Interviewer: A phenylalanine sits on a helix of 6,7-dimethyl-8-ribityllumazine synthase from Chlamydia trachomatis serovar A, flanked by acidic residues. This is the target site for an 88-residue minibinder.

The target sequence is: MKPLKGCPVAKDVRVAIVGSCFNSPIADRLVAGAQETFFDFGGDPSSLTIVRVPGAFEIPCAIKKLLSTSGQFHAVVACGVLIQGETSHYEHIADSVAAGVSRLSLDFCLPITFSVITAPNMEAAWERAGIKGPNLGASGMKTALEMASLFSLIGKE

The starting binder is: SPEDEHLIEQMIFLLAHLASRGDLEFDEEGNRFIINLSKSRPGLIKWITKFLEKLGIEFEKEELEDSVKITVYDEEFTRRVLEKHESQ

Predicted starting complex, target first:
């Protein structure tokens, strides 16, 4: 018996990137990393929607509005940046966003990957945006494509 | 058209990002730029090429051993990418 496993393929896949603007240089790098990854796996620019919101807290409601009113999407990538000391409640905000994104993914039966950096300082945040390691936005897009592929396999004969 | 302008803005955003990584270099006067991409990224190379062709932007593509070099000669487009890069 062969297990079902998705592959990162963007051909004929519609994806939305919902990225916050707060800490925009780092947030922009996450969004660009996700965008670049979509193209690397064969994505068509016309099948990619990019939505920008003020801060990470606004990500879940923007996703809900998008999924409720726009055409079909196969996956969503949530991108944001939260840095300790700039936001006194940043861990609480991160947990709230993660819970909201998770709830939306279940409610819409749709992969929504969570590429929101939570970092103790600016240097650590940059590292997670691809300076000294993987770009979290790029990783989130690859996972989103793998999950979209997996969803296309589940339920087939 | 409005859909084309959105795609143009998305590609300028991507190109400015490549500049921040050192994958895209502007000439001294900011009149042209060169993109260097690994051949292991054929999807990205394809969409950049198709984008430039669609807009009639003059470019040359040179295949090297492990990479592709794309030289873009359009002064106005180069300035748009440079301005976006400098705003980051």
């Amino acid at each position: 018996m062969k297990p079902l496993k998705g592959c990162p393929v963007a051909k004929d896949v519609r994806v939305a990137i919902v990225g916050s603007c707060f800490n925009s240089p780092i947030a922009d790098r996450l969004v660009a990393g996700a965008q670049e990854t979509f193209f690397d796996f064969g994505g068509d620019p016309s099948s990619l929607t990019i939505v920008r919101v003020p801060g990470a807290f606004e990500i879940p409601c923007a996703i809900k509005k998008l999924l409720s009113t726009s055409g079909q999407f196969h996956a969503v990538v949530a991108c944001g940046v939260l840095i300790q000391g700039e936001t006194s409640h940043y861990e609480h905000i991160a947990d709230s966003v993660a819970a909201g994104v998770s709830r939306l993914s279940l409610d819409f039966c749709l992969p929504i990957t969570f590429s929101v950096i939570t970092a103790p300082n600016m240097e650590a945040a940059w590292e997670r945006a691809g300076i000294k390691g993987p770009n979290l936005g790029a990783s989130g897009m690859k996972t989103a494509l793998e999950m979209a592929s997996l969803f296309s396999l589940i339920g087939k004969e | 058209s409005p859909e084309d302008e959105h795609l143009i803005e998305q590609m300028i955003f991507l190109l400015a990002h490549l500049a921040s990584r050192g994958d895209l270099e502007f000439d001294e006067e900011g009149n042209r730029f060169i993109i260097n991409l690994s051949k292991s990224r054929p999807g990205l190379i394809k969409w950049i090429t198709k984008f430039l062709e669609k807009l009639g932007i003059e470019f040359e593509k040179e295949e090297l051993e492990d990479s592709v070099k794309i030289t873009v000669y359009d002064e106005e487009f180069t300035r748009r990418v440079l301005e976006k890069h400098e705003s980051q």

How do they meet?

Designer: The binder's first two helices gather around that residue, target F39, while binder R21 and R41 pair with the nearby acids. All the structures and changes in binding here come from computation, not measurement.

Interviewer: With that as the baseline, what does F13->S/H17->T do?

Designer: On the binder's first helix, F13 rests against target D28, V31 and A32, and H17 against R29 and A32. The mutant is predicted to impair binding severely, and has no reliable placement on the target. Smaller polar side chains probably cover this patch poorly, though either substitution could be responsible.

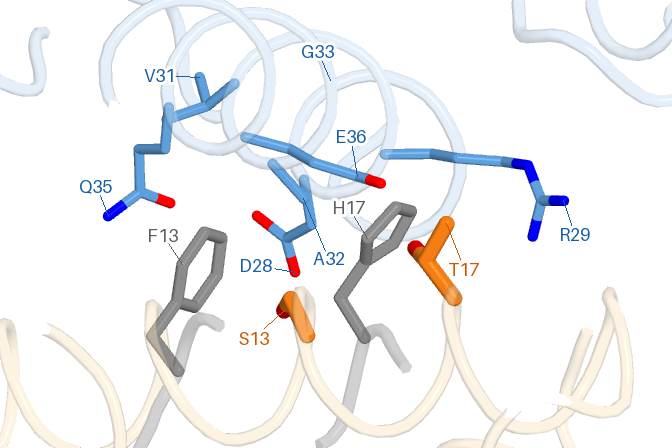
F13->S/H17->T near target D28, R29, V31 and A32, with old side chains gray, new ones orange and target residues blue. These views use one predicted model apiece and draw its polar contacts as dashes; some don't hold up in repeat predictions, and the text doesn't count them.

Interviewer: And H17->F/W47->K/I70->L?

Designer: Binder H17 touches target R29 and A32. W47, on the second helix, covers target G43, D44 and P45 and hydrogen-bonds to the G43 backbone, while the binder's strand residue I70 makes no lasting contact. This combination is expected to reduce affinity sharply. No dependable pose emerges, so the cause stays unresolved.

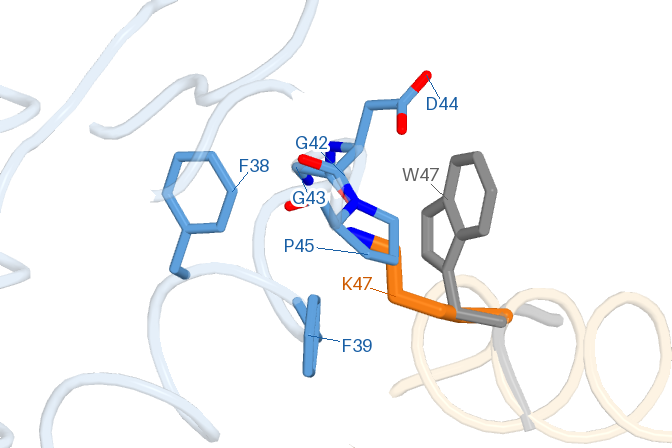
W47->K overlaid on the baseline pose, beside target G43, D44 and P45.

Interviewer: What about F13->E alone?

Designer: Replacing the ring that covers target D28, V31 and A32 is predicted to impair binding greatly. The binder finds no settled position. Glutamate plausibly suits neither the nonpolar valine and alanine nor the negative charge of D28.

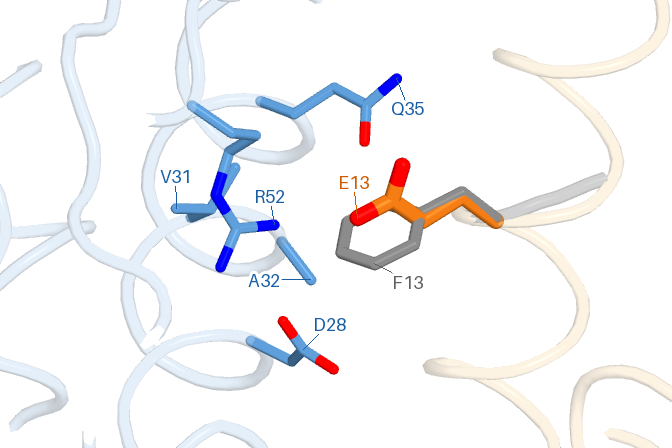
F13->E overlaid on the baseline pose, near target D28, V31 and A32.

Interviewer: How does L14->V/R21->H fare?

Designer: From the first helix, L14 leans on target E36 and F39, and R21 forms a salt bridge with E36. The pair is expected to reduce affinity heavily, leaving the pose uncertain. Both replacements have less reach, and histidine is mostly uncharged, so either contact might suffer.

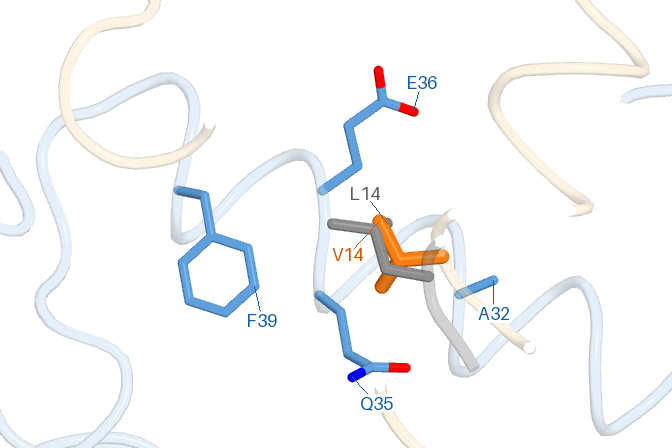
L14->V beside target Q35, E36 and F39.

Interviewer: What happens with S20->Y/R41->F?

Designer: Binder S20 grazes target R29 from the first helix, while R41, in a loop, makes salt bridges to target E36 and D40. These substitutions are predicted to impair binding badly, with no convincing complex. Phenylalanine cannot pair with acids, although tyrosine's bulk may also matter.

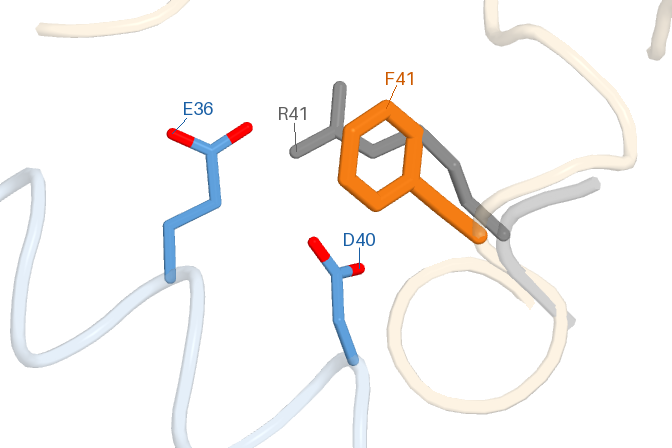
R41->F overlaid on the baseline pose, facing target E36 and D40.

Interviewer: And Q10->M/F13->E/G43->K?

Designer: Binder Q10, on the first helix, touches target I50 and hydrogen-bonds through its backbone to Q35. F13 covers the patch around target V31, and the binder's own G43, on the second helix, brushes target F39 and D40. The mutant is expected to reduce affinity steeply and lacks a trustworthy pose. F13->E could account for that by itself.

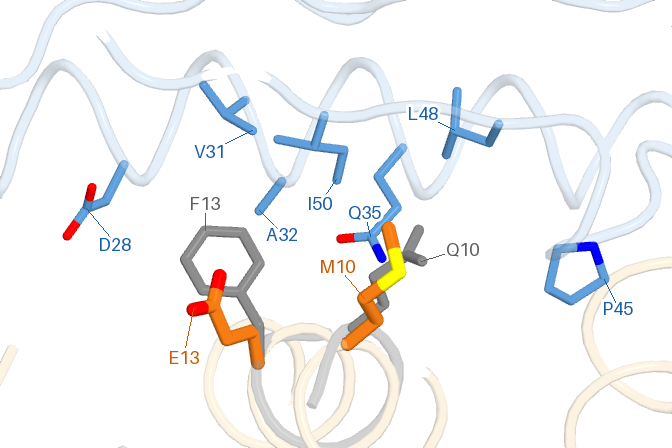
Q10->M/F13->E overlaid on the baseline pose, with target D28, V31, Q35 and I50.

Interviewer: What of Q10->R/H17->F/E75->K?

Designer: Binder Q10 meets target Q35 and I50, H17 meets R29 and A32, and E75, on the third helix, has no stable partner on the target. Together the changes are predicted to impair binding severely. Without a reliable complex, the contacts offer no explanation.

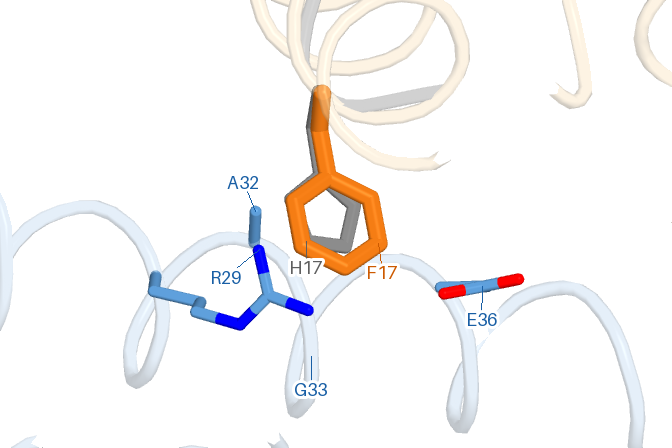
H17->F overlaid on the baseline pose, near target R29 and A32.

Interviewer: Suppose the mutant is F13->H/L44->I?

Designer: Binder F13 lies over target D28, V31 and A32, and L44, on the second helix, lies against target F39. This is expected to reduce affinity greatly, and the placement becomes uncertain. Histidine may be too polar to stand in for phenylalanine, but its effect is not separated from the isoleucine's.

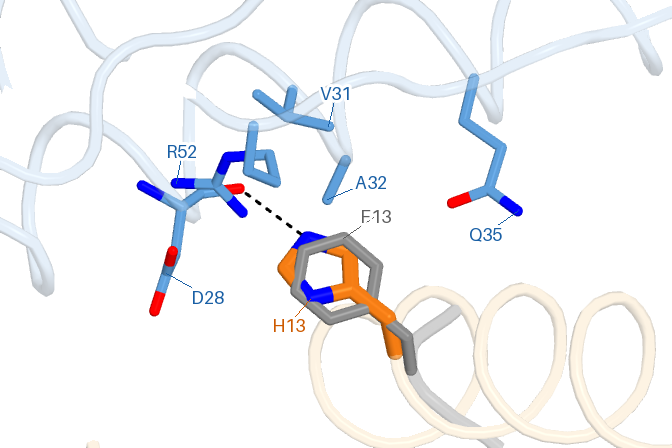
F13->H beside target D28, V31 and A32.

Interviewer: What does binder G43->K do on its own?

Designer: The glycine only skims target F39 and D40. Its replacement is predicted to impair binding drastically, with no clear docking arrangement. Perhaps a long side chain has no room there, or the binder's backbone needs glycine's flexibility.

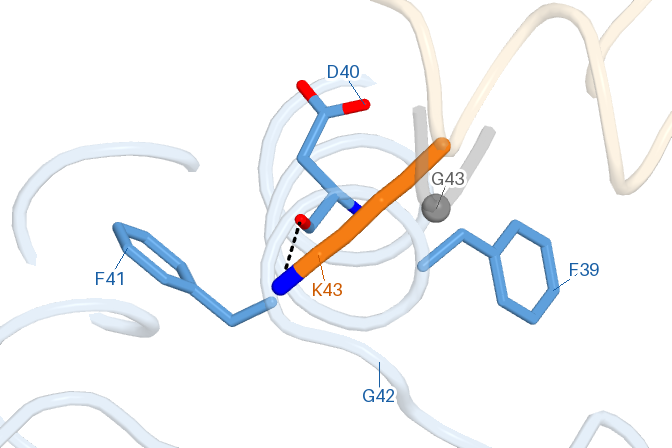
Binder G43->K near target F39 and D40.

Interviewer: And F13->S/H17->L?

Designer: The two original rings span target D28, R29, V31 and A32. This pairing is expected to reduce affinity sharply, again without a settled pose. A nonpolar leucine at position 17 apparently does no more than threonine to rescue a binder with serine at 13.

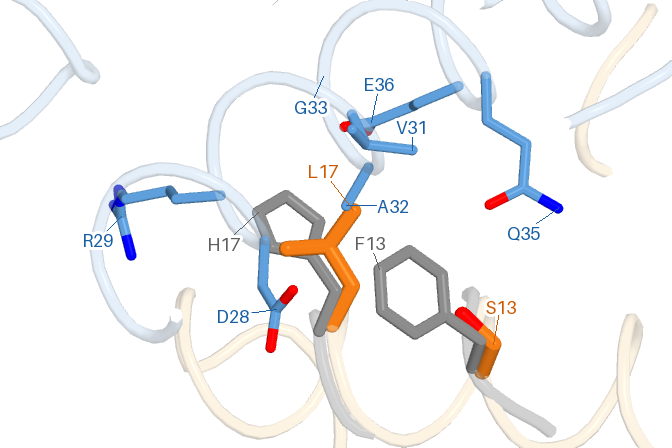
F13->S/H17->L overlaid on the baseline pose, with target D28, R29, V31 and A32.

Interviewer: How about L7->Y/R41->L/W47->Q?

Designer: Binder L7, on the first helix, touches target P45, R41 pairs with E36 and D40, and W47 covers the target loop from G43 to P45. The trio is predicted to impair binding heavily. No credible pose remains. Losing the arginine's charge is one possible cause among several.

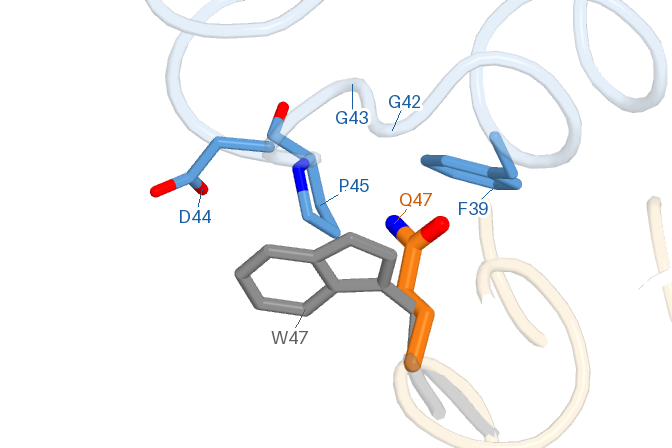
W47->Q overlaid on the baseline pose, beside target G43, D44 and P45.

Interviewer: What about Q10->N?

Designer: The glutamine contacts target I50, with its backbone hydrogen-bonded to Q35. Shortening it is predicted to improve binding, so this mutant becomes the baseline. Asparagine keeps both interactions, while binder R41 loses its packing against target E36 but retains the salt bridge. The shorter amide may fit more comfortably, though the contacts don't explain the gain.

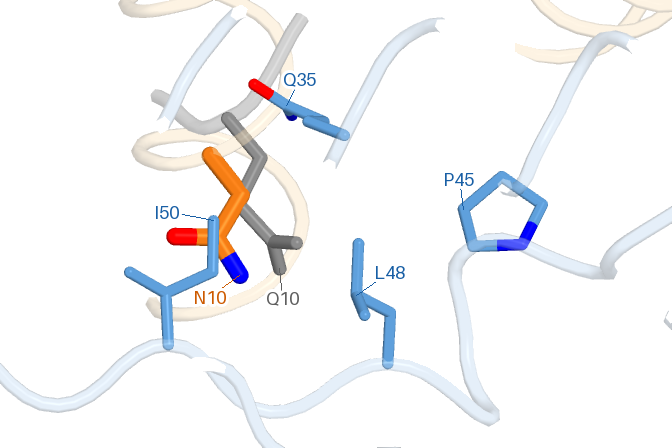
Q10->N among target Q35, L48 and I50.

Interviewer: And L44->A/W47->A on that baseline?

Designer: Binder L44 presses on target F39, and W47 covers the neighboring target loop, hydrogen-bonding to its backbone at G43. The double substitution is expected to enhance affinity greatly, and both alanines are carried forward.

Binder A44 only grazes target F39 and D40, while A47 nestles against F39 and P45. Elsewhere, binder H6 gains packing and a hydrogen bond to the backbone at target I50, and binder K50 gains a salt bridge to target D44. Removing bulk probably lets both helices seat better, though neither alanine can be credited alone.

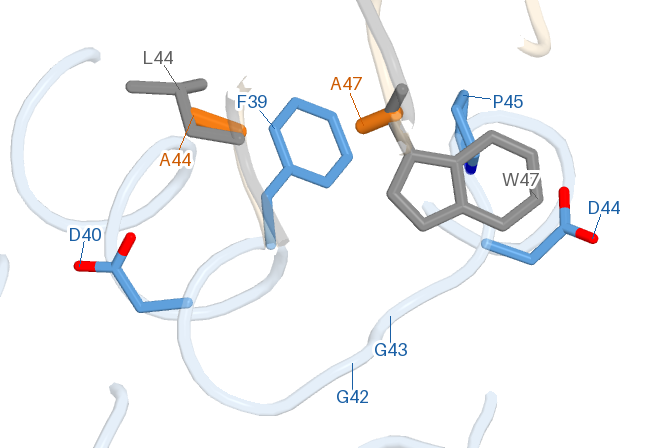
L44->A/W47->A facing target F39, D40, D44 and P45.

Interviewer: What does L15->F/L18->M/H85->Y do?

Designer: Binder L15, on the first helix, and H85, on the third, make no sustained target contact, and L18 just brushes target E36. The mutant is predicted to improve binding and becomes the baseline. None of the new residues holds a steady contact with the target, so the interface gives no explanation. Better packing within the binder is one possibility.

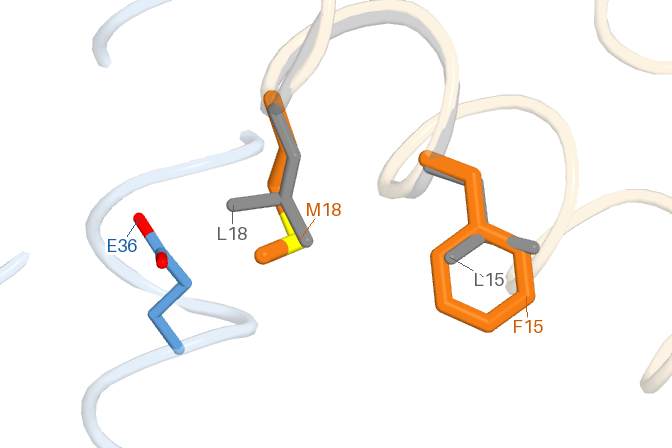
L15->F/L18->M with target E36.

Interviewer: And K54->E?

Designer: This lysine on the second helix lightly touches target S46. Reversing its charge is expected to reduce affinity severely, so it stays lysine. The glutamate forms a salt bridge with target K5, but in a different pose. The new pairing may draw the binder into a poorer overall fit.

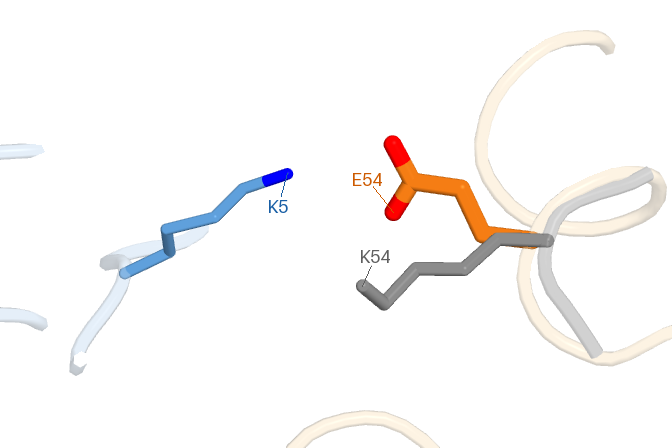
K54->E near target K5, with the baseline binder overlaid on the new pose.

Interviewer: How does M11->H/H17->F turn out?

Designer: On the first helix, M11 sits against target F39 and H17 against R29 and A32. The change is predicted to impair binding greatly. F17 keeps the same partners, but H11 meets target P45 instead of F39. Binder H6 also loses its packing on target I50, K50 its packing on target D44, and N10 a hydrogen bond that the baseline makes to the target L48 backbone. Losing methionine's contact with F39 may loosen the whole arrangement, although F17 could contribute.

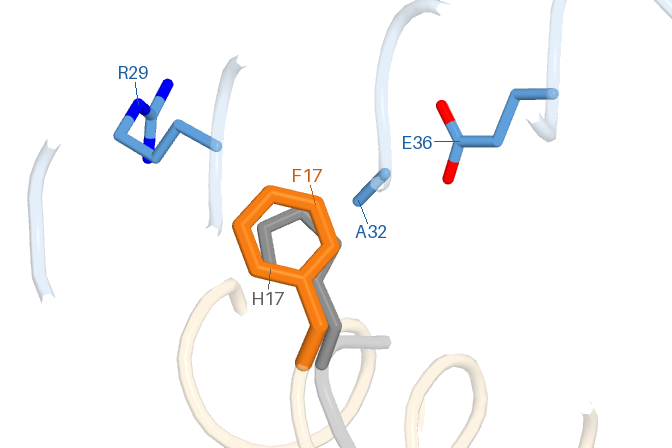
H17->F beside target R29, A32 and E36.

Interviewer: What about H17->K/K50->Y?

Designer: Binder H17 contacts target R29 and A32, while K50 lies against target D44 and forms a salt bridge with it. These substitutions are expected to reduce affinity steeply, leaving no reliable pose. Tyrosine cannot keep that salt bridge, and lysine may be repelled by target R29, so either could be at fault.

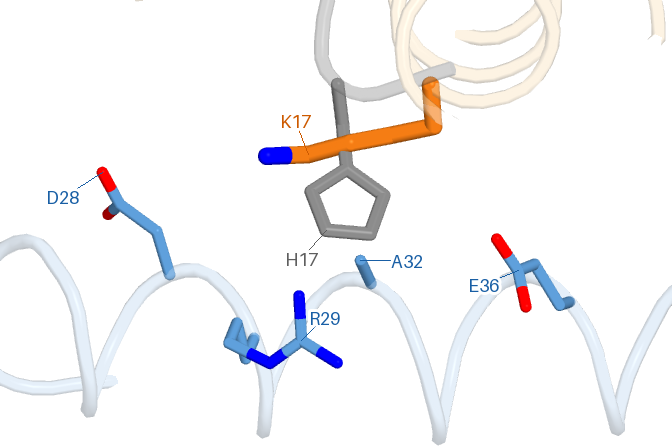
H17->K near target D28, R29, A32 and E36.

Interviewer: Which design comes out best overall?

Designer: The one carrying Q10->N/L15->F/L18->M/L44->A/W47->A/H85->Y. That set is predicted to improve binding greatly over the start, and the interface is modelled with confidence.

Its sequence is: SPEDEHLIENMIFLFAHMASRGDLEFDEEGNRFIINLSKSRPGAIKAITKFLEKLGIEFEKEELEDSVKITVYDEEFTRRVLEKYESQ

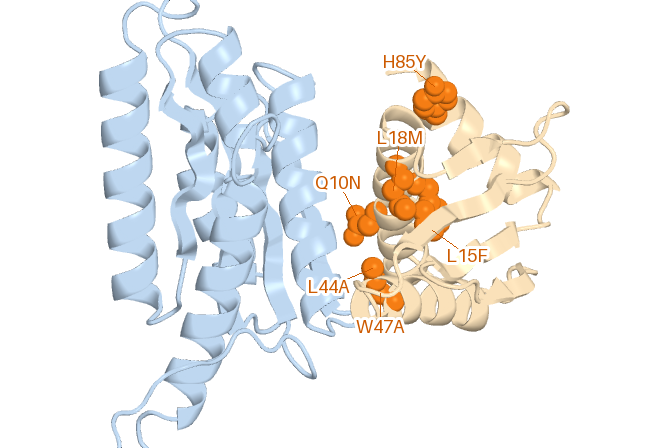
The whole final complex, with the target pale blue, the binder pale orange and side chains that differ from the start as orange spheres.

Interviewer: So what does this target want from a binder?

Designer: The predictions favor nonpolar cover for target F39, supplied by binder M11, L14 and A47, with L7 and A47 against target P45. They favor small side chains together at binder positions 44 and 47, and glycine over lysine at 43. On the patch around target A32, they favor the hydrophobic ring of F13 with H17 beside it, though H17 is never changed alone.

Polar contacts frame that core. Binder H6 and N10 hydrogen-bond to the target strand's backbone at I50 and L48. Positive side chains meet the target's acids: binder R21 with E36, R41 with E36 and D40, and K50 with D44.

The clearest things to avoid are glutamate at binder position 13 or 54 and lysine at 43. Mutants with several substitutions also argue, less directly, against giving up M11, L14, H17 or the salt bridges. Overall, the predictions favor a close, uncrowded nonpolar fit around target F39, edged with positive charge.